# Swaps in a nanobody against a Corynebacterium transcriptional regulator

The target was a transcriptional regulator from Corynebacterium: MSRNHTREKFRKVRIDPGVIDQACTNLGLGDDKLGAKLRRSQTTIRQWRKGDTVPTASDLVRLQFLTGRPYSTMLICEDGGDDTDQVA

The starting nanobody, numbered sequentially along its chain, was: QVQLQESGGGLVQPGGSLRLSCAASGSISSINLMGWYRQTPGNQRELVATITSFGFTYYADSLKGRFTISRENAENTVYLQMNSLKPEDTAIYYCKYSRSWADPDDGAYWGQGTQVTVSS

Computed backbone of the complex, before any changes:
Amino acid sequence: MSRNHTREKFRKVRIDPGVIDQACTNLGLGDDKLGAKLRRSQTTIRQWRKGDTVPTASDLVRLQFLTGRPYSTMLICEDGGDDTDQVA
Amino acid sequence: QVQLQESGGGLVQPGGSLRLSCAASGSISSINLMGWYRQTPGNQRELVATITSFGFTYYADSLKGRFTISRENAENTVYLQMNSLKPEDTAIYYCKYSRSWADPDDGAYWGQGTQVTVSS
């Protein structure tokens, strides 16, 4: 049985929450209405803000046109949990 | 096919102003992103400002308040107004056009660059 065979660490990636703030401000919307525009739930938008989940590439393209942010400026690399630290 | 024609660069004293222009022609999509990047020798291009075809703007944090991007959609032309110029703003400024992430064959197009030099 394969164990955690990916030992190299990739930093956790999250959206810069300023992207979501800017989209909301540009459109005059809260998270629920922004979510509706993006065909996403309010919960999904909140999870993005917290760094719990990462928007898909398609989500980022839409956010790019709502904010003017180039794709390369939208994501932050963090020292999130990695698989090695969580193995007991 | 997209072609970009930049103009407006030049030599200016510290504290001065310049206005860069970039006209896009060819197969221009109605939904697009245009912007300005700059590059000094030995460094990667860095973002200056962008603007969507919807008029939403974004600026690099270090340049906020001194530079203003705008566009004329009827002419597919974007402008960068640069005020209170400093010697560290000296660079080649490149216009960039992007139509859609979902179409890799129509990826980003770059202009040839226009030199901006800020020196006494």

All structures and binding outcomes here were computed predictions, not measurements.

## Trial 1: phenylalanine 56 to leucine, arginine 99 to isoleucine

Swapping the binder's phenylalanine 56 to leucine in CDR2 and arginine 99 to isoleucine in CDR3 was predicted to weaken binding. Neither the starting nanobody nor this variant could be placed reliably on the target, so no contacts explained the difference.

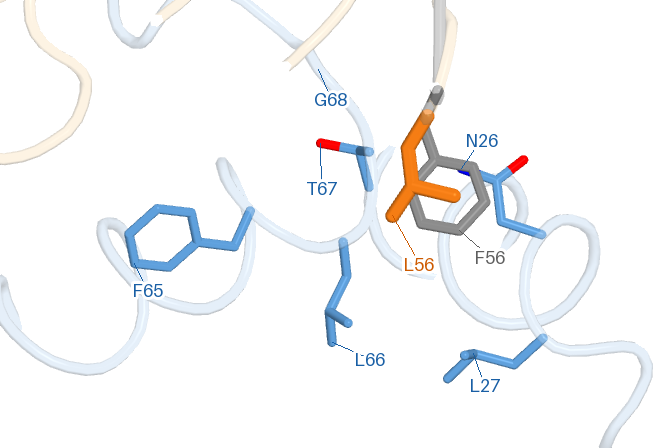
Phenylalanine 56 to leucine, with the old side chain gray, the new one orange, and target residues including Asn26, Leu66 and Thr67 blue. Here and below, any dashes link polar atoms that lie close in one sampled model; the text counts only contacts that most of the models share.

## Trial 2: isoleucine 31 to aspartate, phenylalanine 56 to aspartate

With isoleucine 31 to aspartate in CDR1 and phenylalanine 56 to aspartate, the binder scored below the start. Two hydrophobic side chains became acidic, but their partners, if any, were uncertain.

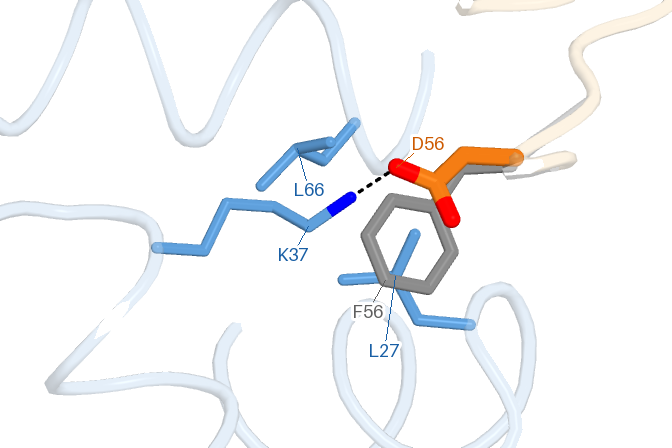
Phenylalanine 56 to aspartate near target Leu27, Lys37 and Leu66, with the old binder superposed on the new pose.

## Trial 3: phenylalanine 56 to tyrosine, threonine 57 to isoleucine

Changing phenylalanine 56 to tyrosine and threonine 57 to isoleucine, both in CDR2, was predicted to be damaging. One position gained a hydroxyl and its neighbor lost one, with no dependable pose to interpret.

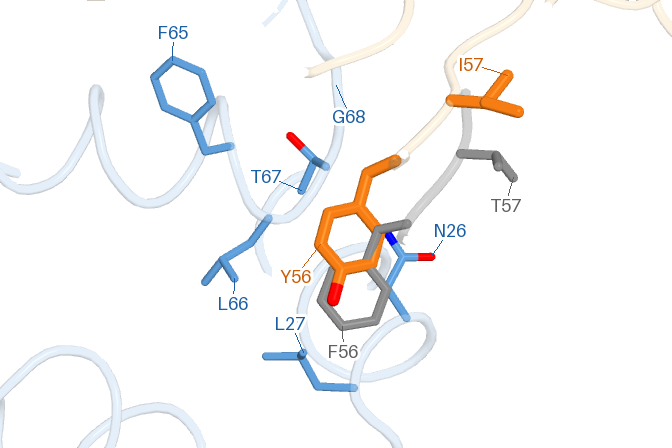
Phenylalanine 56 to tyrosine and threonine 57 to isoleucine, beside target Asn26, Leu66 and Thr67.

## Trial 4: isoleucine 31 to leucine, tyrosine 58 to methionine

A binder carrying isoleucine 31 to leucine and tyrosine 58 to methionine was predicted to bind worse than the start. CDR2 gave up an aromatic ring, but the binding mode remained unresolved.

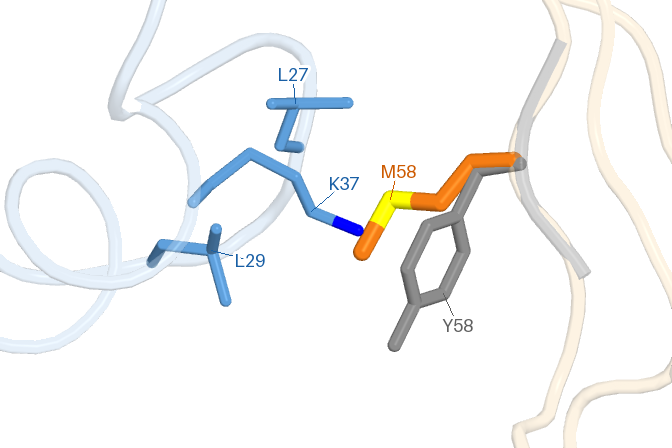
Tyrosine 58 to methionine near target Leu27, Leu29 and Lys37, with the old binder superposed on the new pose.

## Trial 5: isoleucine 31 to asparagine, leucine 33 to aspartate

The swaps of isoleucine 31 to asparagine and leucine 33 to aspartate scored below the start. They made CDR1 more polar without settling where the nanobody sat.

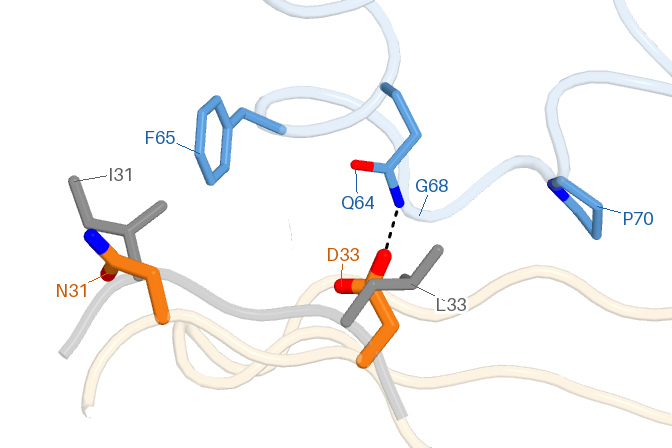
Isoleucine 31 to asparagine and leucine 33 to aspartate, with target Gln64, Phe65, Gly68 and Pro70.

## Trial 6: asparagine 32 to methionine, phenylalanine 56 to leucine

Pairing asparagine 32 to methionine in CDR1 with phenylalanine 56 to leucine was predicted to destabilize the complex. The model was too uncertain to say why, and the start remained the best design so far.

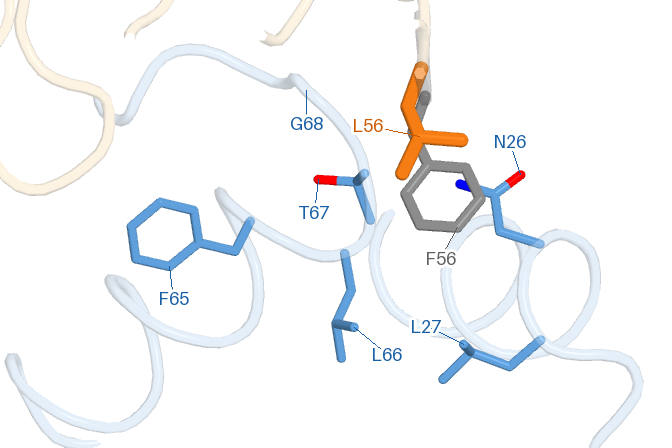
Phenylalanine 56 to leucine, with target Asn26, Leu66 and Thr67.

## Trial 7: leucine 33 to methionine, threonine 52 to asparagine

With leucine 33 to methionine in CDR1 and threonine 52 to asparagine in CDR2, the nanobody was predicted to bind far more tightly. A well-defined pose emerged. Binder Asn52 hydrogen-bonded to the backbone of target Gln64 and Phe65, near the end of a helix, and rested against Gly68. Binder Met33 lay against target Gln64 and the loop residues Gly68, Arg69 and Pro70.

Asparagine's amide reaches farther than threonine's hydroxyl, which may have brought that backbone within range, though this trial did not separate the swaps. Both were carried forward.

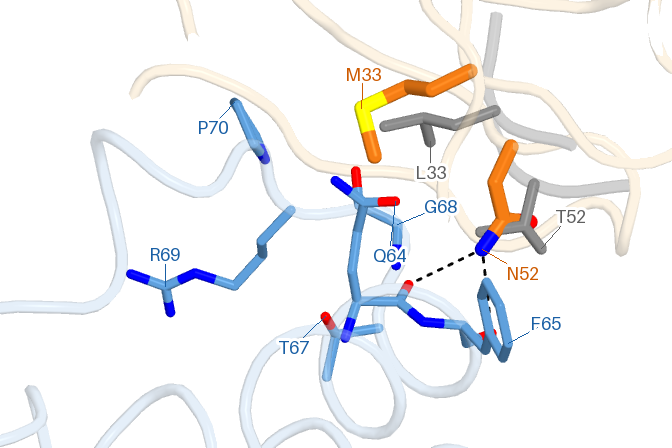
Leucine 33 to methionine and threonine 52 to asparagine, with target Gln64, Phe65, Gly68 and Pro70.

## Trial 8: tyrosine 58 to lysine, aspartate 103 to serine

Swapping the binder's tyrosine 58 to lysine and aspartate 103 to serine scored far below the best design so far. Tyr58 had covered target Arg69, Pro70 and Thr73, whereas Asp103 in CDR3 had no persistent partner. The pose became unreliable, perhaps because lysine lacked the ring's broad face and brought positive charge near target Arg69. A contribution from the serine could not be excluded.

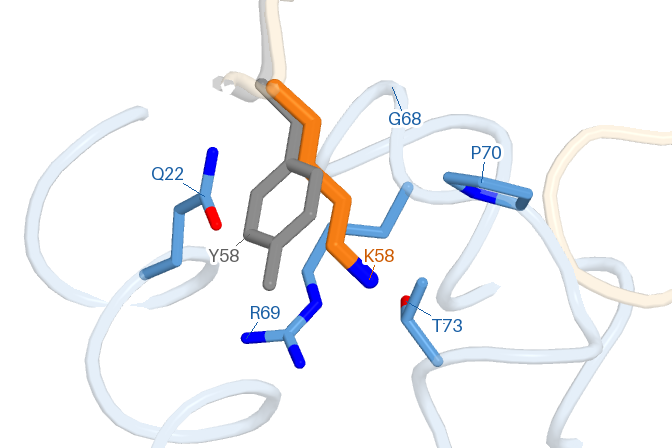
Tyrosine 58 to lysine, superposed on the earlier pose, with target Arg69, Pro70 and Thr73.

## Trial 9: threonine 50 to tyrosine, asparagine 52 to arginine

In CDR2, threonine 50 to tyrosine and asparagine 52 to arginine were predicted to be severely damaging together. Binder Thr50 had hydrogen-bonded to the backbone of target Gly68 and touched Pro70, while binder Asn52 had held the helix backbone. Such close approaches probably left no room for larger side chains, and no convincing pose remained.

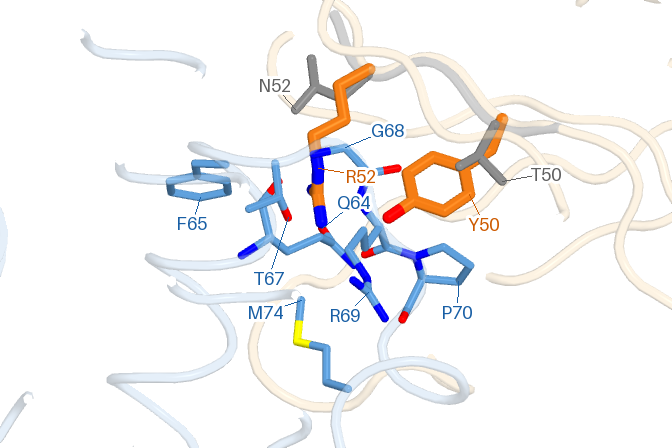
Threonine 50 to tyrosine and asparagine 52 to arginine, superposed on the earlier pose, with target Gln64, Phe65, Gly68 and Pro70.

## Trial 10: methionine 33 to leucine, proline 104 to serine

After methionine 33 to leucine and proline 104 to serine, the nanobody was predicted to bind better. The restored Leu33 still met target Gly68 and Pro70 but not Gln64 or Arg69, and position 104 in CDR3 made no lasting contact either way. The contacts therefore did not explain the gain, although removing proline might have relaxed CDR3.

Both swaps were kept. Methionine had proved dispensable, which pointed toward Asn52 as the likelier source of the earlier jump.

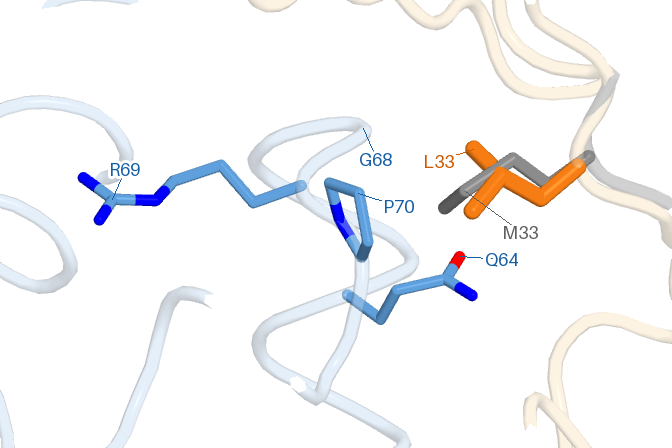
Methionine 33 to leucine, with target Gln64, Gly68, Arg69 and Pro70.

## Trial 11: leucine 33 to tryptophan, phenylalanine 54 to leucine

Combining the binder's leucine 33 to tryptophan and phenylalanine 54 to leucine was predicted to destabilize the complex greatly. Leu33 had fitted against target Gly68 and Pro70, and Phe54 in CDR2 against target Phe65. The variant had no trustworthy pose, plausibly because the indole crowded the target loop, with the lost aromatic pairing a possible further cost.

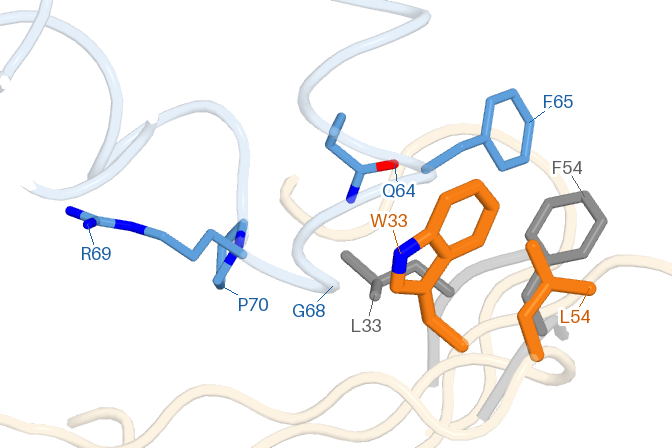
Leucine 33 to tryptophan and phenylalanine 54 to leucine, with target Phe65, Gly68 and Pro70.

## Trial 12: isoleucine 31 to lysine, glycine 107 to alanine

The binder with isoleucine 31 to lysine and glycine 107 to alanine scored above the best design so far. Lys31 leaned on target Phe65 as isoleucine had, presumably through its aliphatic stem, and Ala107 in CDR3, like the glycine, had no consistent target contact. Elsewhere, binder Asp103 gained a hydrogen bond to target Gln64, suggesting an indirect adjustment of CDR3 that either swap could have caused. Both were carried forward.

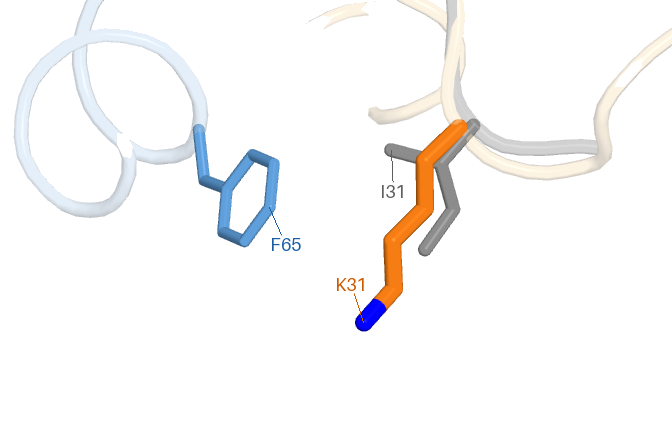
Isoleucine 31 to lysine, beside target Phe65.

## Trial 13: leucine 33 to tyrosine, asparagine 52 to phenylalanine

With leucine 33 to tyrosine and asparagine 52 to phenylalanine, the nanobody was predicted to bind far more weakly. It could no longer be placed with confidence. A phenylalanine side chain cannot replace asparagine's hydrogen bonds to the backbone of target Gln64 and Phe65, and tyrosine was probably too bulky for leucine's place against target Gly68 and Pro70.

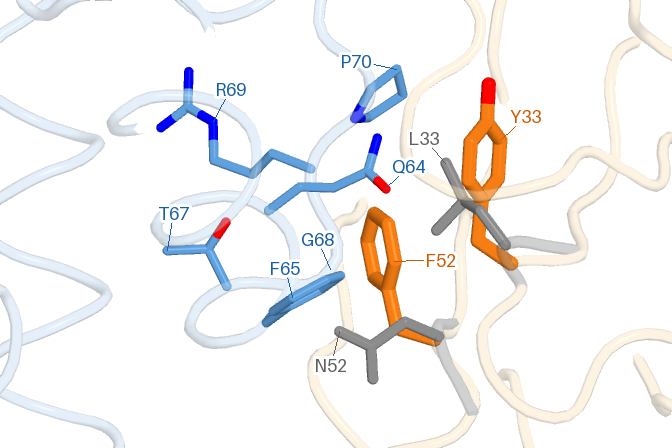
Leucine 33 to tyrosine and asparagine 52 to phenylalanine, superposed on the earlier pose, with target Gln64, Phe65, Gly68 and Pro70.

## Trial 14: phenylalanine 54 to tryptophan, phenylalanine 56 to leucine

The binder swaps phenylalanine 54 to tryptophan and phenylalanine 56 to leucine were predicted to be damaging. Trp54 stayed against target Phe65. Binder Phe56 had spanned target Asn26, Leu66 and Thr67, but leucine missed Thr67. Binder Lys31 also left target Phe65, and binder Ser100 lost its hydrogen bond to target Gln64, so the disturbance apparently spread beyond CDR2.

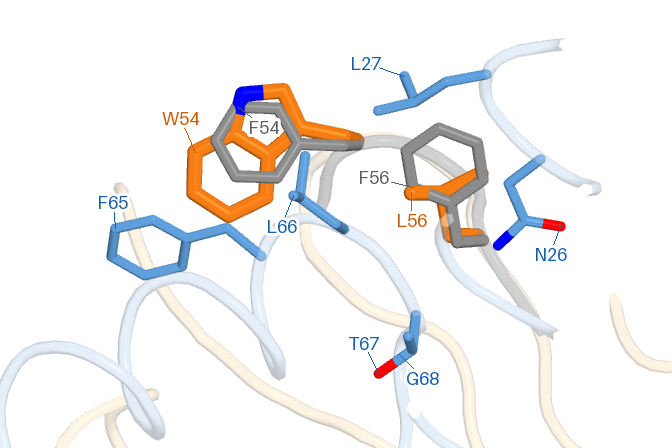
Phenylalanine 54 to tryptophan and phenylalanine 56 to leucine, with target Asn26, Phe65, Leu66 and Thr67.

## Trial 15: leucine 33 to valine, tryptophan 101 to serine

Changing the binder's leucine 33 to valine and tryptophan 101 to serine scored far below the best design so far. Where leucine had sat against target Gly68 and Pro70, valine only grazed Gln64 and Gly68. Position 101 in CDR3 merely brushed target Val61 and Tyr71 in both designs, yet binder Asp103 lost its hydrogen bonds to target Gln64 and the Tyr71 backbone. Valine may have been too short, or tryptophan may have braced CDR3.

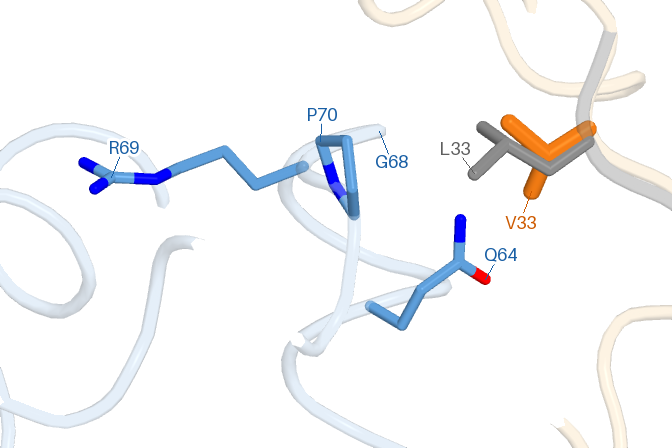
Leucine 33 to valine, with target Gln64, Gly68, Arg69 and Pro70.

## Trial 16: phenylalanine 54 to proline, phenylalanine 56 to leucine

A nanobody with phenylalanine 54 to proline and phenylalanine 56 to leucine was predicted to bind worse. Both positions kept their target partners, Phe65 for the first and Asn26, Leu66 and Thr67 for the second. However, binder Lys31 and Ser100 came away from target Phe65, and Ser100 lost its hydrogen bond to target Gln64. The smaller side chains may have altered how the neighboring loops were seated.

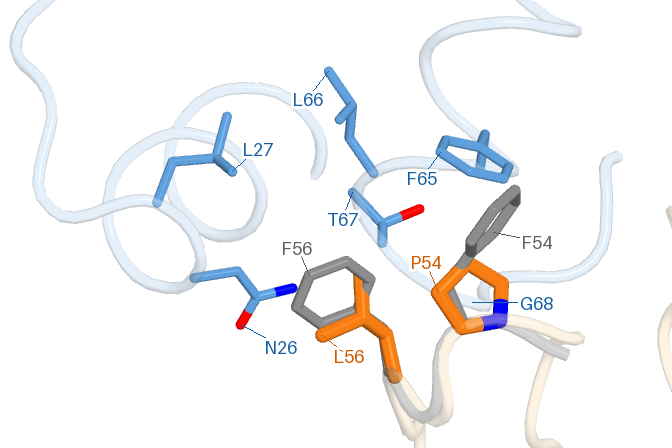
Phenylalanine 54 to proline and phenylalanine 56 to leucine, with target Asn26, Phe65, Leu66 and Thr67.

## Trial 17: threonine 50 to leucine, phenylalanine 56 to asparagine

Swapping the binder's threonine 50 to leucine and phenylalanine 56 to asparagine was predicted to destabilize the complex severely. Leucine had no hydroxyl to offer the backbone of target Gly68, and asparagine had much less surface for target Asn26, Leu66 and Thr67. Either deficit could have explained why the pose became uncertain.

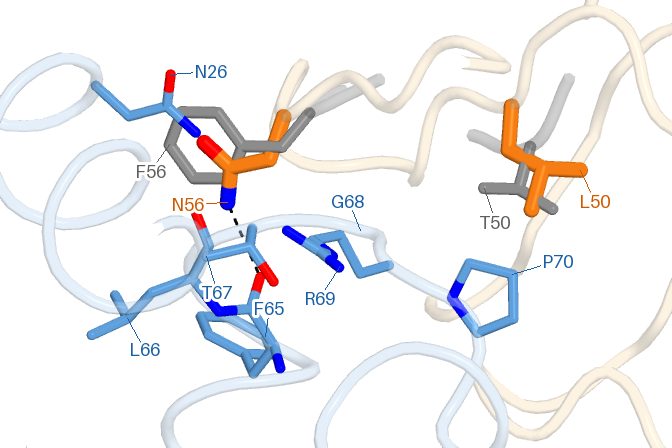
Threonine 50 to leucine and phenylalanine 56 to asparagine, with target Asn26, Leu66, Gly68 and Pro70.

## The overall design and the target's preferences

The best design came from trial 12 and was predicted to bind far better than the start. It carried isoleucine 31 to lysine, threonine 52 to asparagine, proline 104 to serine and glycine 107 to alanine.

Its sequence was: QVQLQESGGGLVQPGGSLRLSCAASGSISSKNLMGWYRQTPGNQRELVATINSFGFTYYADSLKGRFTISRENAENTVYLQMNSLKPEDTAIYYCKYSRSWADSDDAAYWGQGTQVTVSS

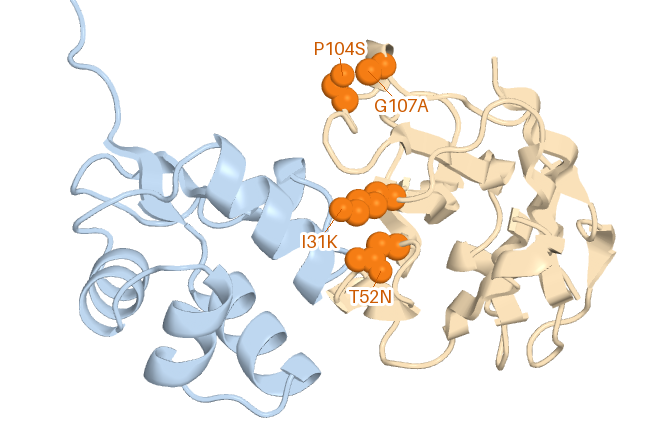
The whole final complex, with the target pale blue, the binder pale orange and side chains that differ from the start as orange spheres.

The predictions favored a binder that gripped the target's helix end and loop, from Gln64 to Pro70, with compact polar side chains: Thr50 and Asn52 hydrogen-bonded to target backbone. Around them they favored aromatics, with binder Phe54 on target Phe65, Phe56 across target Asn26, Leu66 and Thr67, and Tyr58 over target Arg69, Pro70 and Thr73. A medium-sized hydrophobic residue, leucine in the best design, suited binder position 33.

Further support came from binder Lys31 on target Phe65, framework Leu47 on target Pro70, and a hydrogen bond from the binder's Thr57 backbone to target Gln22. In CDR3, polar Ser100 and Asp103 hydrogen-bonded to target Gln64 and Tyr71.

Although swaps were only tried in pairs, the predictions argued against bulky residues at binder positions 33, 50 and 52, against giving up the CDR2 rings, and against shrinking Leu33 and Trp101 together.